# Editing a minibinder against a cyanobacterial DUF2283 protein

The target was a DUF2283 domain-containing protein from Cyanobacteriota.

Target sequence: MKIVYDSDKDILQLSFNQAMVEETTQIAPGLIADYDEDGKIIGLELRKASIRVDNPYELTYLIGESNASKPFAKVSE

Starting minibinder: GPDDPAEVYFLGLQEDEDGNRILIYAQASPDDPDRYRLYIVPIDPDEEDLLAAIARESGISRERLERMARYYAENPERYPVSARRAREILR

Predicted starting complex, target first:
Amino acid sequence: MKIVYDSDKDILQLSFNQAMVEETTQIAPGLIADYDEDGKIIGLELRKASIRVDNPYELTYLIGESNASKPFAKVSE
Amino acid sequence: GPDDPAEVYFLGLQEDEDGNRILIYAQASPDDPDRYRLYIVPIDPDEEDLLAAIARESGISRERLERMARYYAENPERYPVSARRAREILR
Repeated sequence: MKIVYDSDKDILQLSFNQAMVEETTQIAPGLIADYDEDGKIIGLELRKASIRVDNPYELTYLIGESNASKPFAKVSE
Repeated sequence: GPDDPAEVYFLGLQEDEDGNRILIYAQASPDDPDRYRLYIVPIDPDEEDLLAAIARESGISRERLERMARYYAENPERYPVSARRAREILR
């Protein structure tokens, strides 16, 4: 997984793989997803990222061992 | 309020490059619907109750997740991707 923030355009992009894009859909305001023909996500684009996440330079996500009690991590400001 | 679910957009349920099953979702902030929190959450590959697994990892109640999933599943014209993902999560 690759995460790139373009601060000049204020666009945050997450790339999960390099498959051919079959469908591009706006899921929510400024949140655009690319899908392959099997419906698996290829990438996410978040426009106006600085107003839509707390810190586009420091995305928070849950990575780790499968512990049922572990909470998700939050993006901090 | 505190009983209102933040909107949750189910984006994907798939395997990463290492074969781990992951849920990808975005949660709109209840205080500011223009702000999102993005989550990539590992799910046990043998898990048969996806709602329970998602609730455990997200901290969102199973009942709220089920209600949201049913809403999206019933509105596929408006939310074609979230509707498909919600149906996978519901069974």

All structures and binding effects described here came from computation, not measurement.

## Strand 1 and the target's F16 and I41

Trial 1 combined Q14R, Y39A and G59R, and predicted binding was improved, making this the baseline. On the binder's first strand, Q14 had lain against target K40 and I41 and hydrogen-bonded to the I41 backbone. Arginine kept the I41 interactions but leaned on target F16 instead of K40. Binder positions 39 and 59 made no lasting contact before or after. The pose also shifted, bringing binder L38 onto target L59, R85 onto target Y35, and R84 into a salt bridge with target E23, so the gain could not be assigned to one edit.

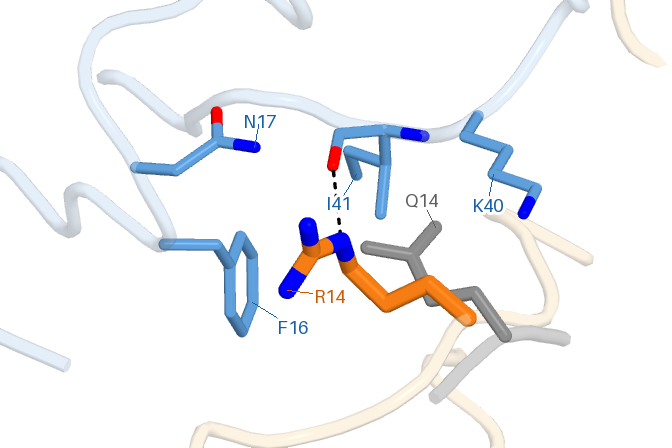
Q14R beside target F16, N17, K40 and I41, with the old side chain gray, the new one orange and target residues blue. Dashes in these pictures mark polar contacts in a single prediction; the description keeps to bonds found in a majority of the models.

Trial 2, R14Y with E17L, underperformed badly in silico and produced no reliable complex. Binder E17, in a loop, had made no steady contact, whereas R14 had been bonded to the target's I41 backbone. A rigid tyrosine ring may have been unable to reproduce that geometry, though the loop edit could also have mattered.

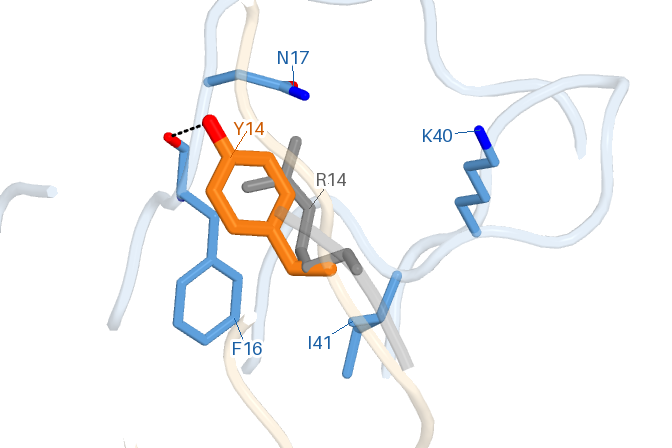
R14Y with target F16, N17, K40 and I41.

With R14L, A39F and R84Y, trial 3 came out behind in the prediction. Leucine still rested on target F16 and I41, but it had no side-chain donor for the I41 backbone. On strand 3, F39 reached target L62. On helix 3, Y84 gave up the salt bridge to target E23 and only grazed D38 and G39. The added hydrophobic contact apparently did not repay the lost polar ones.

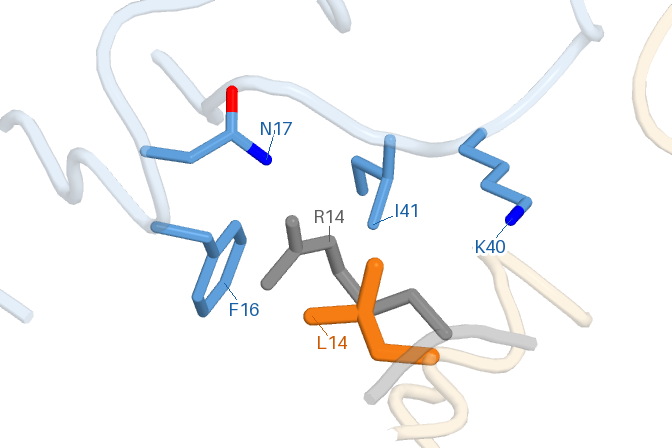
R14L near target F16, N17, K40 and I41.

## The binder's loop, sheet face and helix 3

Trial 4 introduced R35Y and R85F and was much less likely to bind, by the model, which could not settle on a pose. Binder R35 had reached from its loop to hydrogen-bond with the backbone of target I51 and V53, lie along R52 and pair with D54. Binder R85 had covered target Y35 and bonded to the G39 backbone. Aromatic rings offer neither arginine's charge nor its spread of donors, which plausibly hurt at either site.

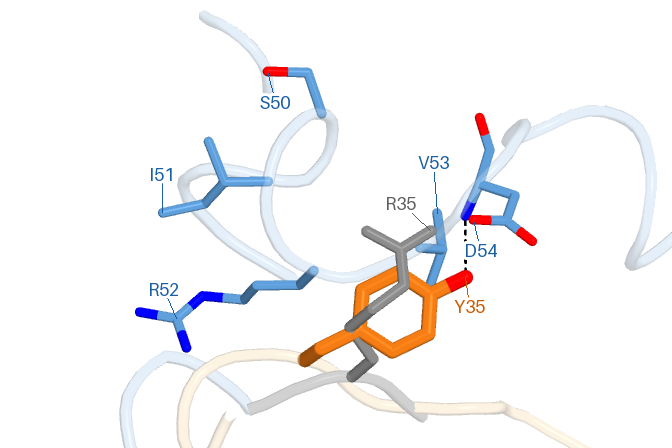
R35Y beside the target stretch from S50 to D54.

Y9V, R14F, Y36L and V81E, tested together in trial 5, were expected to hurt severely, and no dependable pose emerged. Binder Y9 had covered target I27 and A28, while Y36 had sat among target A28, P29, L46 and R52, its hydroxyl bonded to the P29 backbone. Both became smaller. Position 14 lost its donor, and a charge replaced V81 against target T25, I27 and Y35. Any of these could have been responsible.

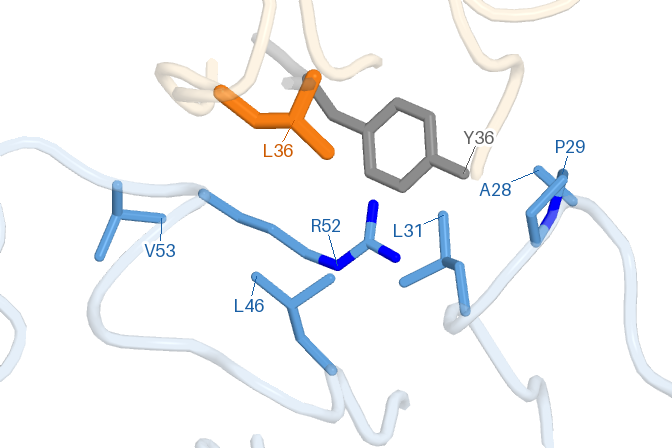
Y36L among target A28, P29, L31, L46, R52 and V53.

In trial 6, Y9R and A39L sharply reduced predicted binding, leaving the binder without a credible placement. Binder A39 had made no steady contact, but Y9 had presented a flat ring to target I27 and A28. A charged, flexible arginine was probably a poor partner for that nonpolar patch, although its effect was not separated from the leucine's.

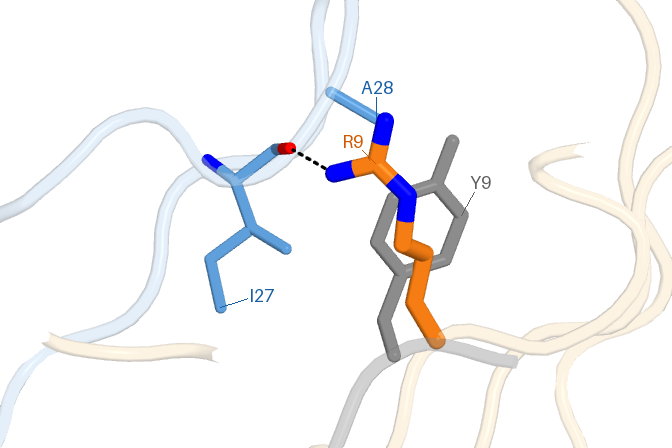
Y9R next to target I27 and A28.

Trial 7 changed helix 3 with V81E and R85A, and it underperformed the baseline in silico. E81 still touched target T25 and Y35, but it lost I27 and put a negative charge near target E23. A85 no longer reached the target. In the shifted pose, binder R84 took over the bond to the target's G39 backbone and abandoned E23. Charge repulsion and reduced packing were both plausible costs.

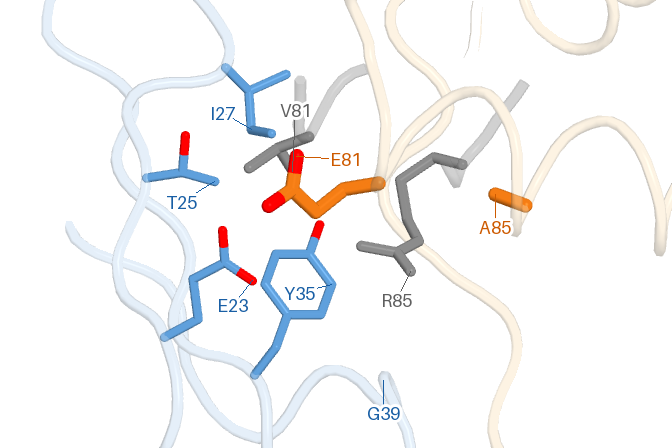
V81E and R85A with target E23, T25, I27, Y35 and G39.

The prediction put trial 8, carrying L11K, R37H and V81A, far behind, with no trustworthy pose. Binder L11 had nestled against target I27, L31 and L44, with its backbone bonded to target Y35. Lysine would bring a charge into that greasy cluster, and alanine at 81 would cover less of the neighboring surface. Binder R37 had only brushed target L62, making it a less obvious suspect.

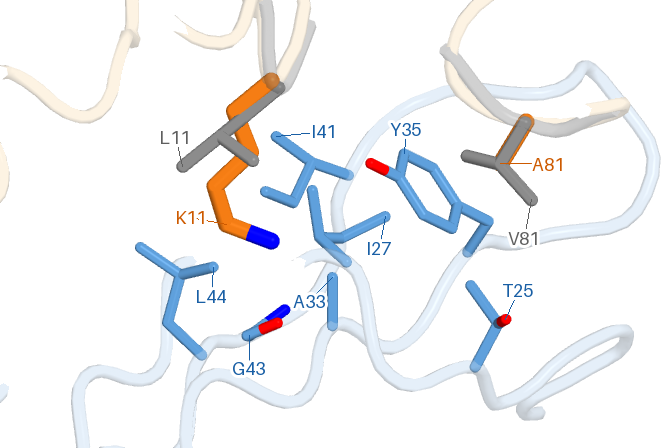
L11K and V81A, with the variant laid onto the earlier pose, near target T25, I27, A33, Y35, I41, G43 and L44.

Trial 9 paired R35N with R84D and was far less likely to bind, by the model, again lacking a convincing complex. The binder's arginines had formed salt bridges with target D54 and E23, respectively. Asparagine is short and neutral, and aspartate would face E23 with the same charge. The result fitted a need for positive partners at these acids, without showing which mattered more.

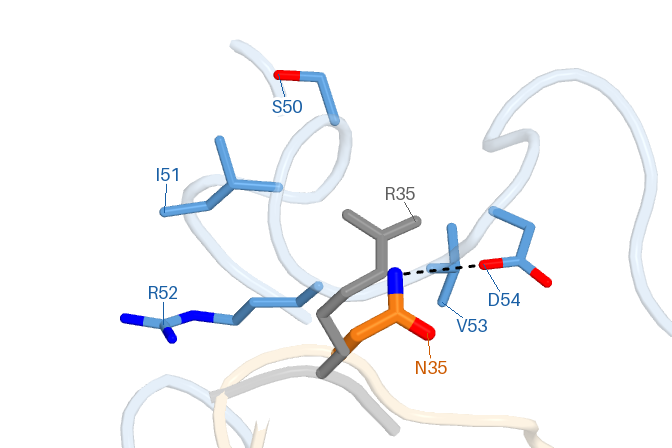
R35N alongside target S50, I51, R52, V53 and D54.

## Around the target's F16, N17 and K40

Trial 10, R14T with E48R, outperformed the baseline in silico and replaced it. Threonine kept the packing on target F16 and I41 and the bond to the I41 backbone, and it added a hydrogen bond to target N17. As the pose shifted, binder L13 paired backbone to backbone with I41, E15 formed a salt bridge with target K40, and L38 met target L44, while Y36 lost its packing on target P29. A short, strand-favoring residue may have let the chains fit more closely. Binder position 48 made no steady contact, though an indirect effect remained possible.

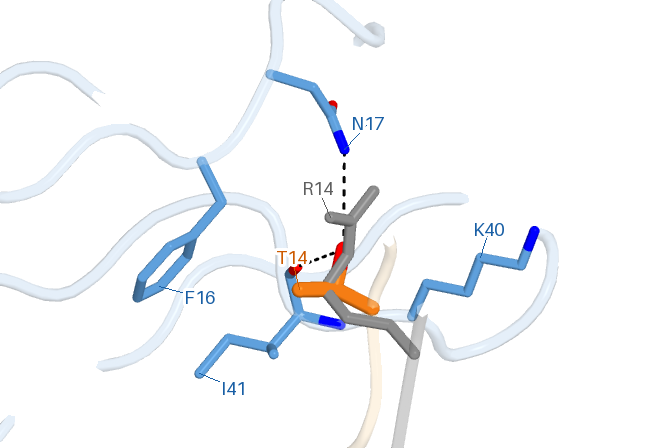
R14T with target F16, N17, K40 and I41.

Predicted binding was improved in trial 11 by I22L and I24V, both on strand 2, and they joined the baseline. Binder position 22 still only skimmed target F16, and V24 lay against target F16 and I41 just as isoleucine had. The contacts did not explain the gain.

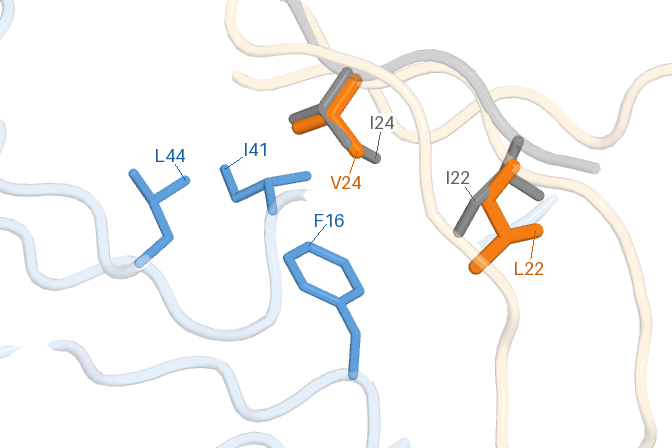
I24V and I22L near target F16, I41 and L44.

T14V and R59L sent trial 12 far behind in the prediction. Valine is close to threonine in shape and kept the packing on target F16 and I41, but without a hydroxyl it lost the bonds to N17 and the I41 backbone. Next door, binder E15 lost its links to target N17 and K40. Since binder position 59 had no steady contact in either form, the missing hydroxyl was the likelier cause.

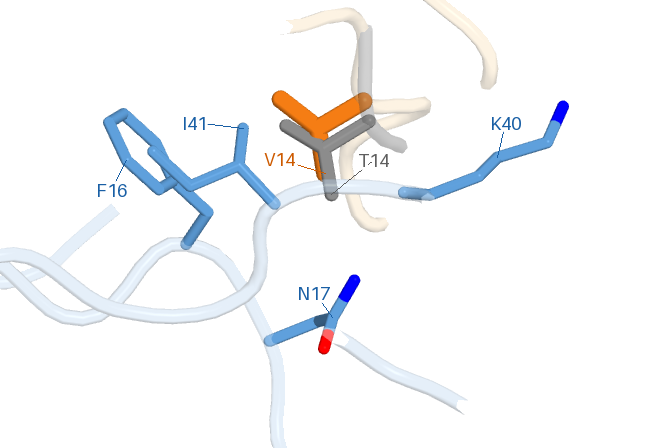
T14V beside target F16, N17, K40 and I41.

Trial 13 brought in E15I, A39Y, P42R and S82L and was more likely to bind, by the model, so it became the baseline. I15 traded the salt bridge with target K40 for packing against that lysine, keeping its own backbone bond to target N17. Y39, the starting residue restored, reached target L62, and L82 settled on target I27, which serine had scarcely touched. R42 only grazed target I63 and G64. Broader nonpolar contact was a reasonable explanation for the group, and the K40 salt bridge appeared dispensable.

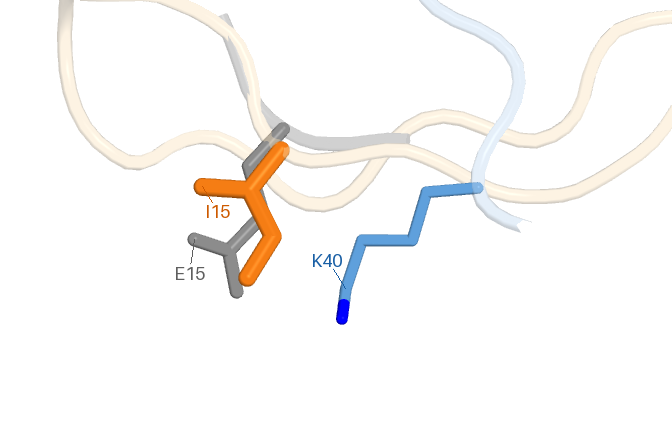
E15I against target K40.

## The margins of the sheet and helix 3

In trial 14, D16E and E88R were expected to hurt substantially. Binder position 16 went from brushing target F16 to brushing M1, and R88 gained a hydrogen bond to the target's D38 backbone. Binder Y79 and V81 picked up contacts at target T25 and E23, but E17, Y36 and L38 lost their packing on target N17, A28 and L59, respectively. Gains along the helix may have come at the sheet's expense.

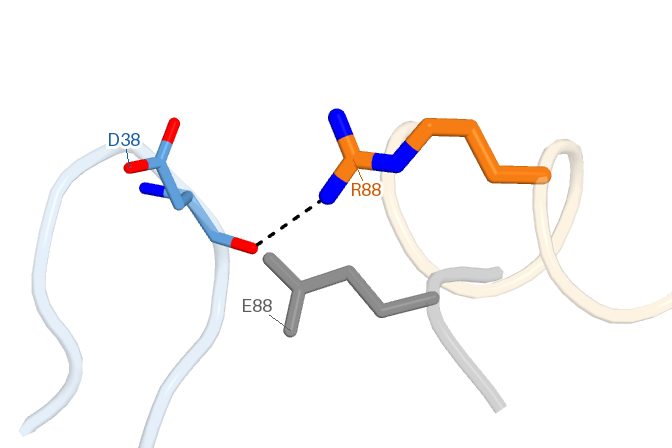
E88R near target D38, with the old binder laid onto the new pose.

Trial 15, made up of E17P, Y36F, E57R and R84A, underperformed in silico. F36 kept its backbone pairing with target R52 and its packing on L46 and R52, and it gained L31, but it lost A28 and the hydroxyl bond to P29. P17 could not make glutamate's hydrogen bond to target Q18, A84 dropped the E23 salt bridge, and R57 on helix 1 loosened its contact with target G64. Binder D34 also lost its bond to target R52. With so much polar contact removed, no single edit could be blamed.

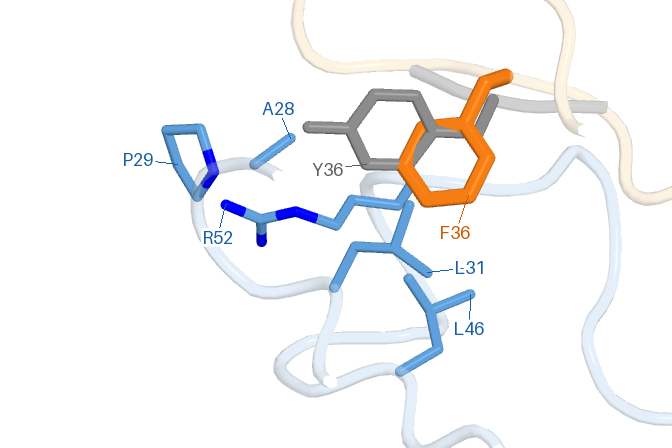
Y36F among target A28, P29, L31, L46 and R52.

Predicted binding was greatly reduced in trial 16, which combined T14Q and L82I. Glutamine still bonded to the target's I41 backbone, but it lost N17 and packed on F16 and K40 instead of F16 and I41. Binder I15 and E17 also lost interactions with target N17. I82 kept target I27 and added Y35, while binder V81 slid from target T25 to E23. A donor at 14 was apparently not enough, and threonine's compact shape may have mattered too.

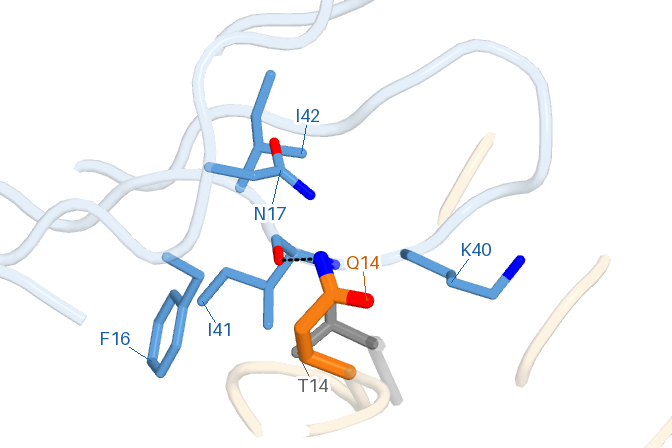
T14Q with target F16, N17, K40, I41 and I42.

Trial 17, V41S with V81A, came out behind in the prediction. On strand 3, serine lost valine's faint contact with target L62 and G64. A81 kept target Y35 and made a backbone bond to E23, but it no longer covered T25 or I27. Binder P80 and L82 gained contacts, while I15 left target K40 and R85 left Y35. Alanine was probably too small for this patch, though the serine may have contributed.

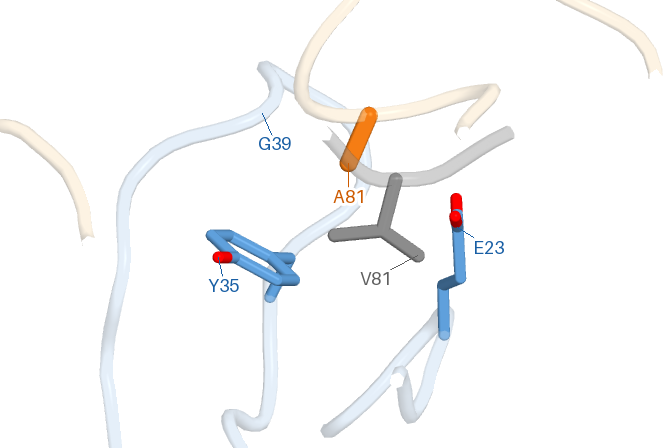
V81A near target E23, Y35 and G39, with the old binder laid onto the new pose.

## The interface as a whole

The best design was the one from trial 13, which far outperformed the start in silico and had a confidently predicted interface. It carried Q14T, E15I, I22L, I24V, P42R, E48R, G59R and S82L.

Final sequence: GPDDPAEVYFLGLTIDEDGNRLLVYAQASPDDPDRYRLYIVRIDPDERDLLAAIARESRISRERLERMARYYAENPERYPVLARRAREILR

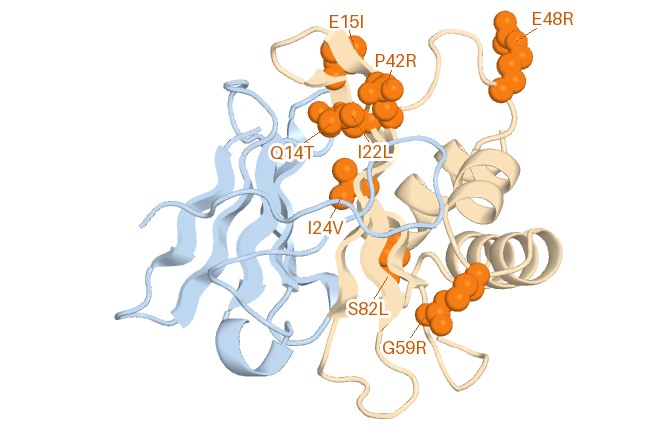
The final complex, with the target pale blue, the binder pale orange and side chains that differ from the start as orange spheres.

The predictions favored a binder whose first strand paired with target I41 through the L13 backbone, followed by a small hydrogen-bonding side chain at 14. Threonine suited that spot best, bonding to target N17 and I41 while packing on F16. Every design with a nonpolar or aromatic residue there fell behind.

The target's nonpolar surface was best matched by Y9, L11, V81 and L82 around I27, by V24 against F16 and I41, and by L38 against L44 and L59. Tyrosine at 36 supplied both a ring and a hydroxyl for the target's P29 backbone. At the edges, the model favored R35 for target D54, R84 for E23, and R85 over Y35 and G39.

The changes to avoid, by these predictions, were charges at 9, 11 or 81, smaller side chains at 9, 36 or 81, and loss of those edge arginines. Because every trial combined edits, these preferences remained inferences, best supported where different substitutions at one position pointed the same way.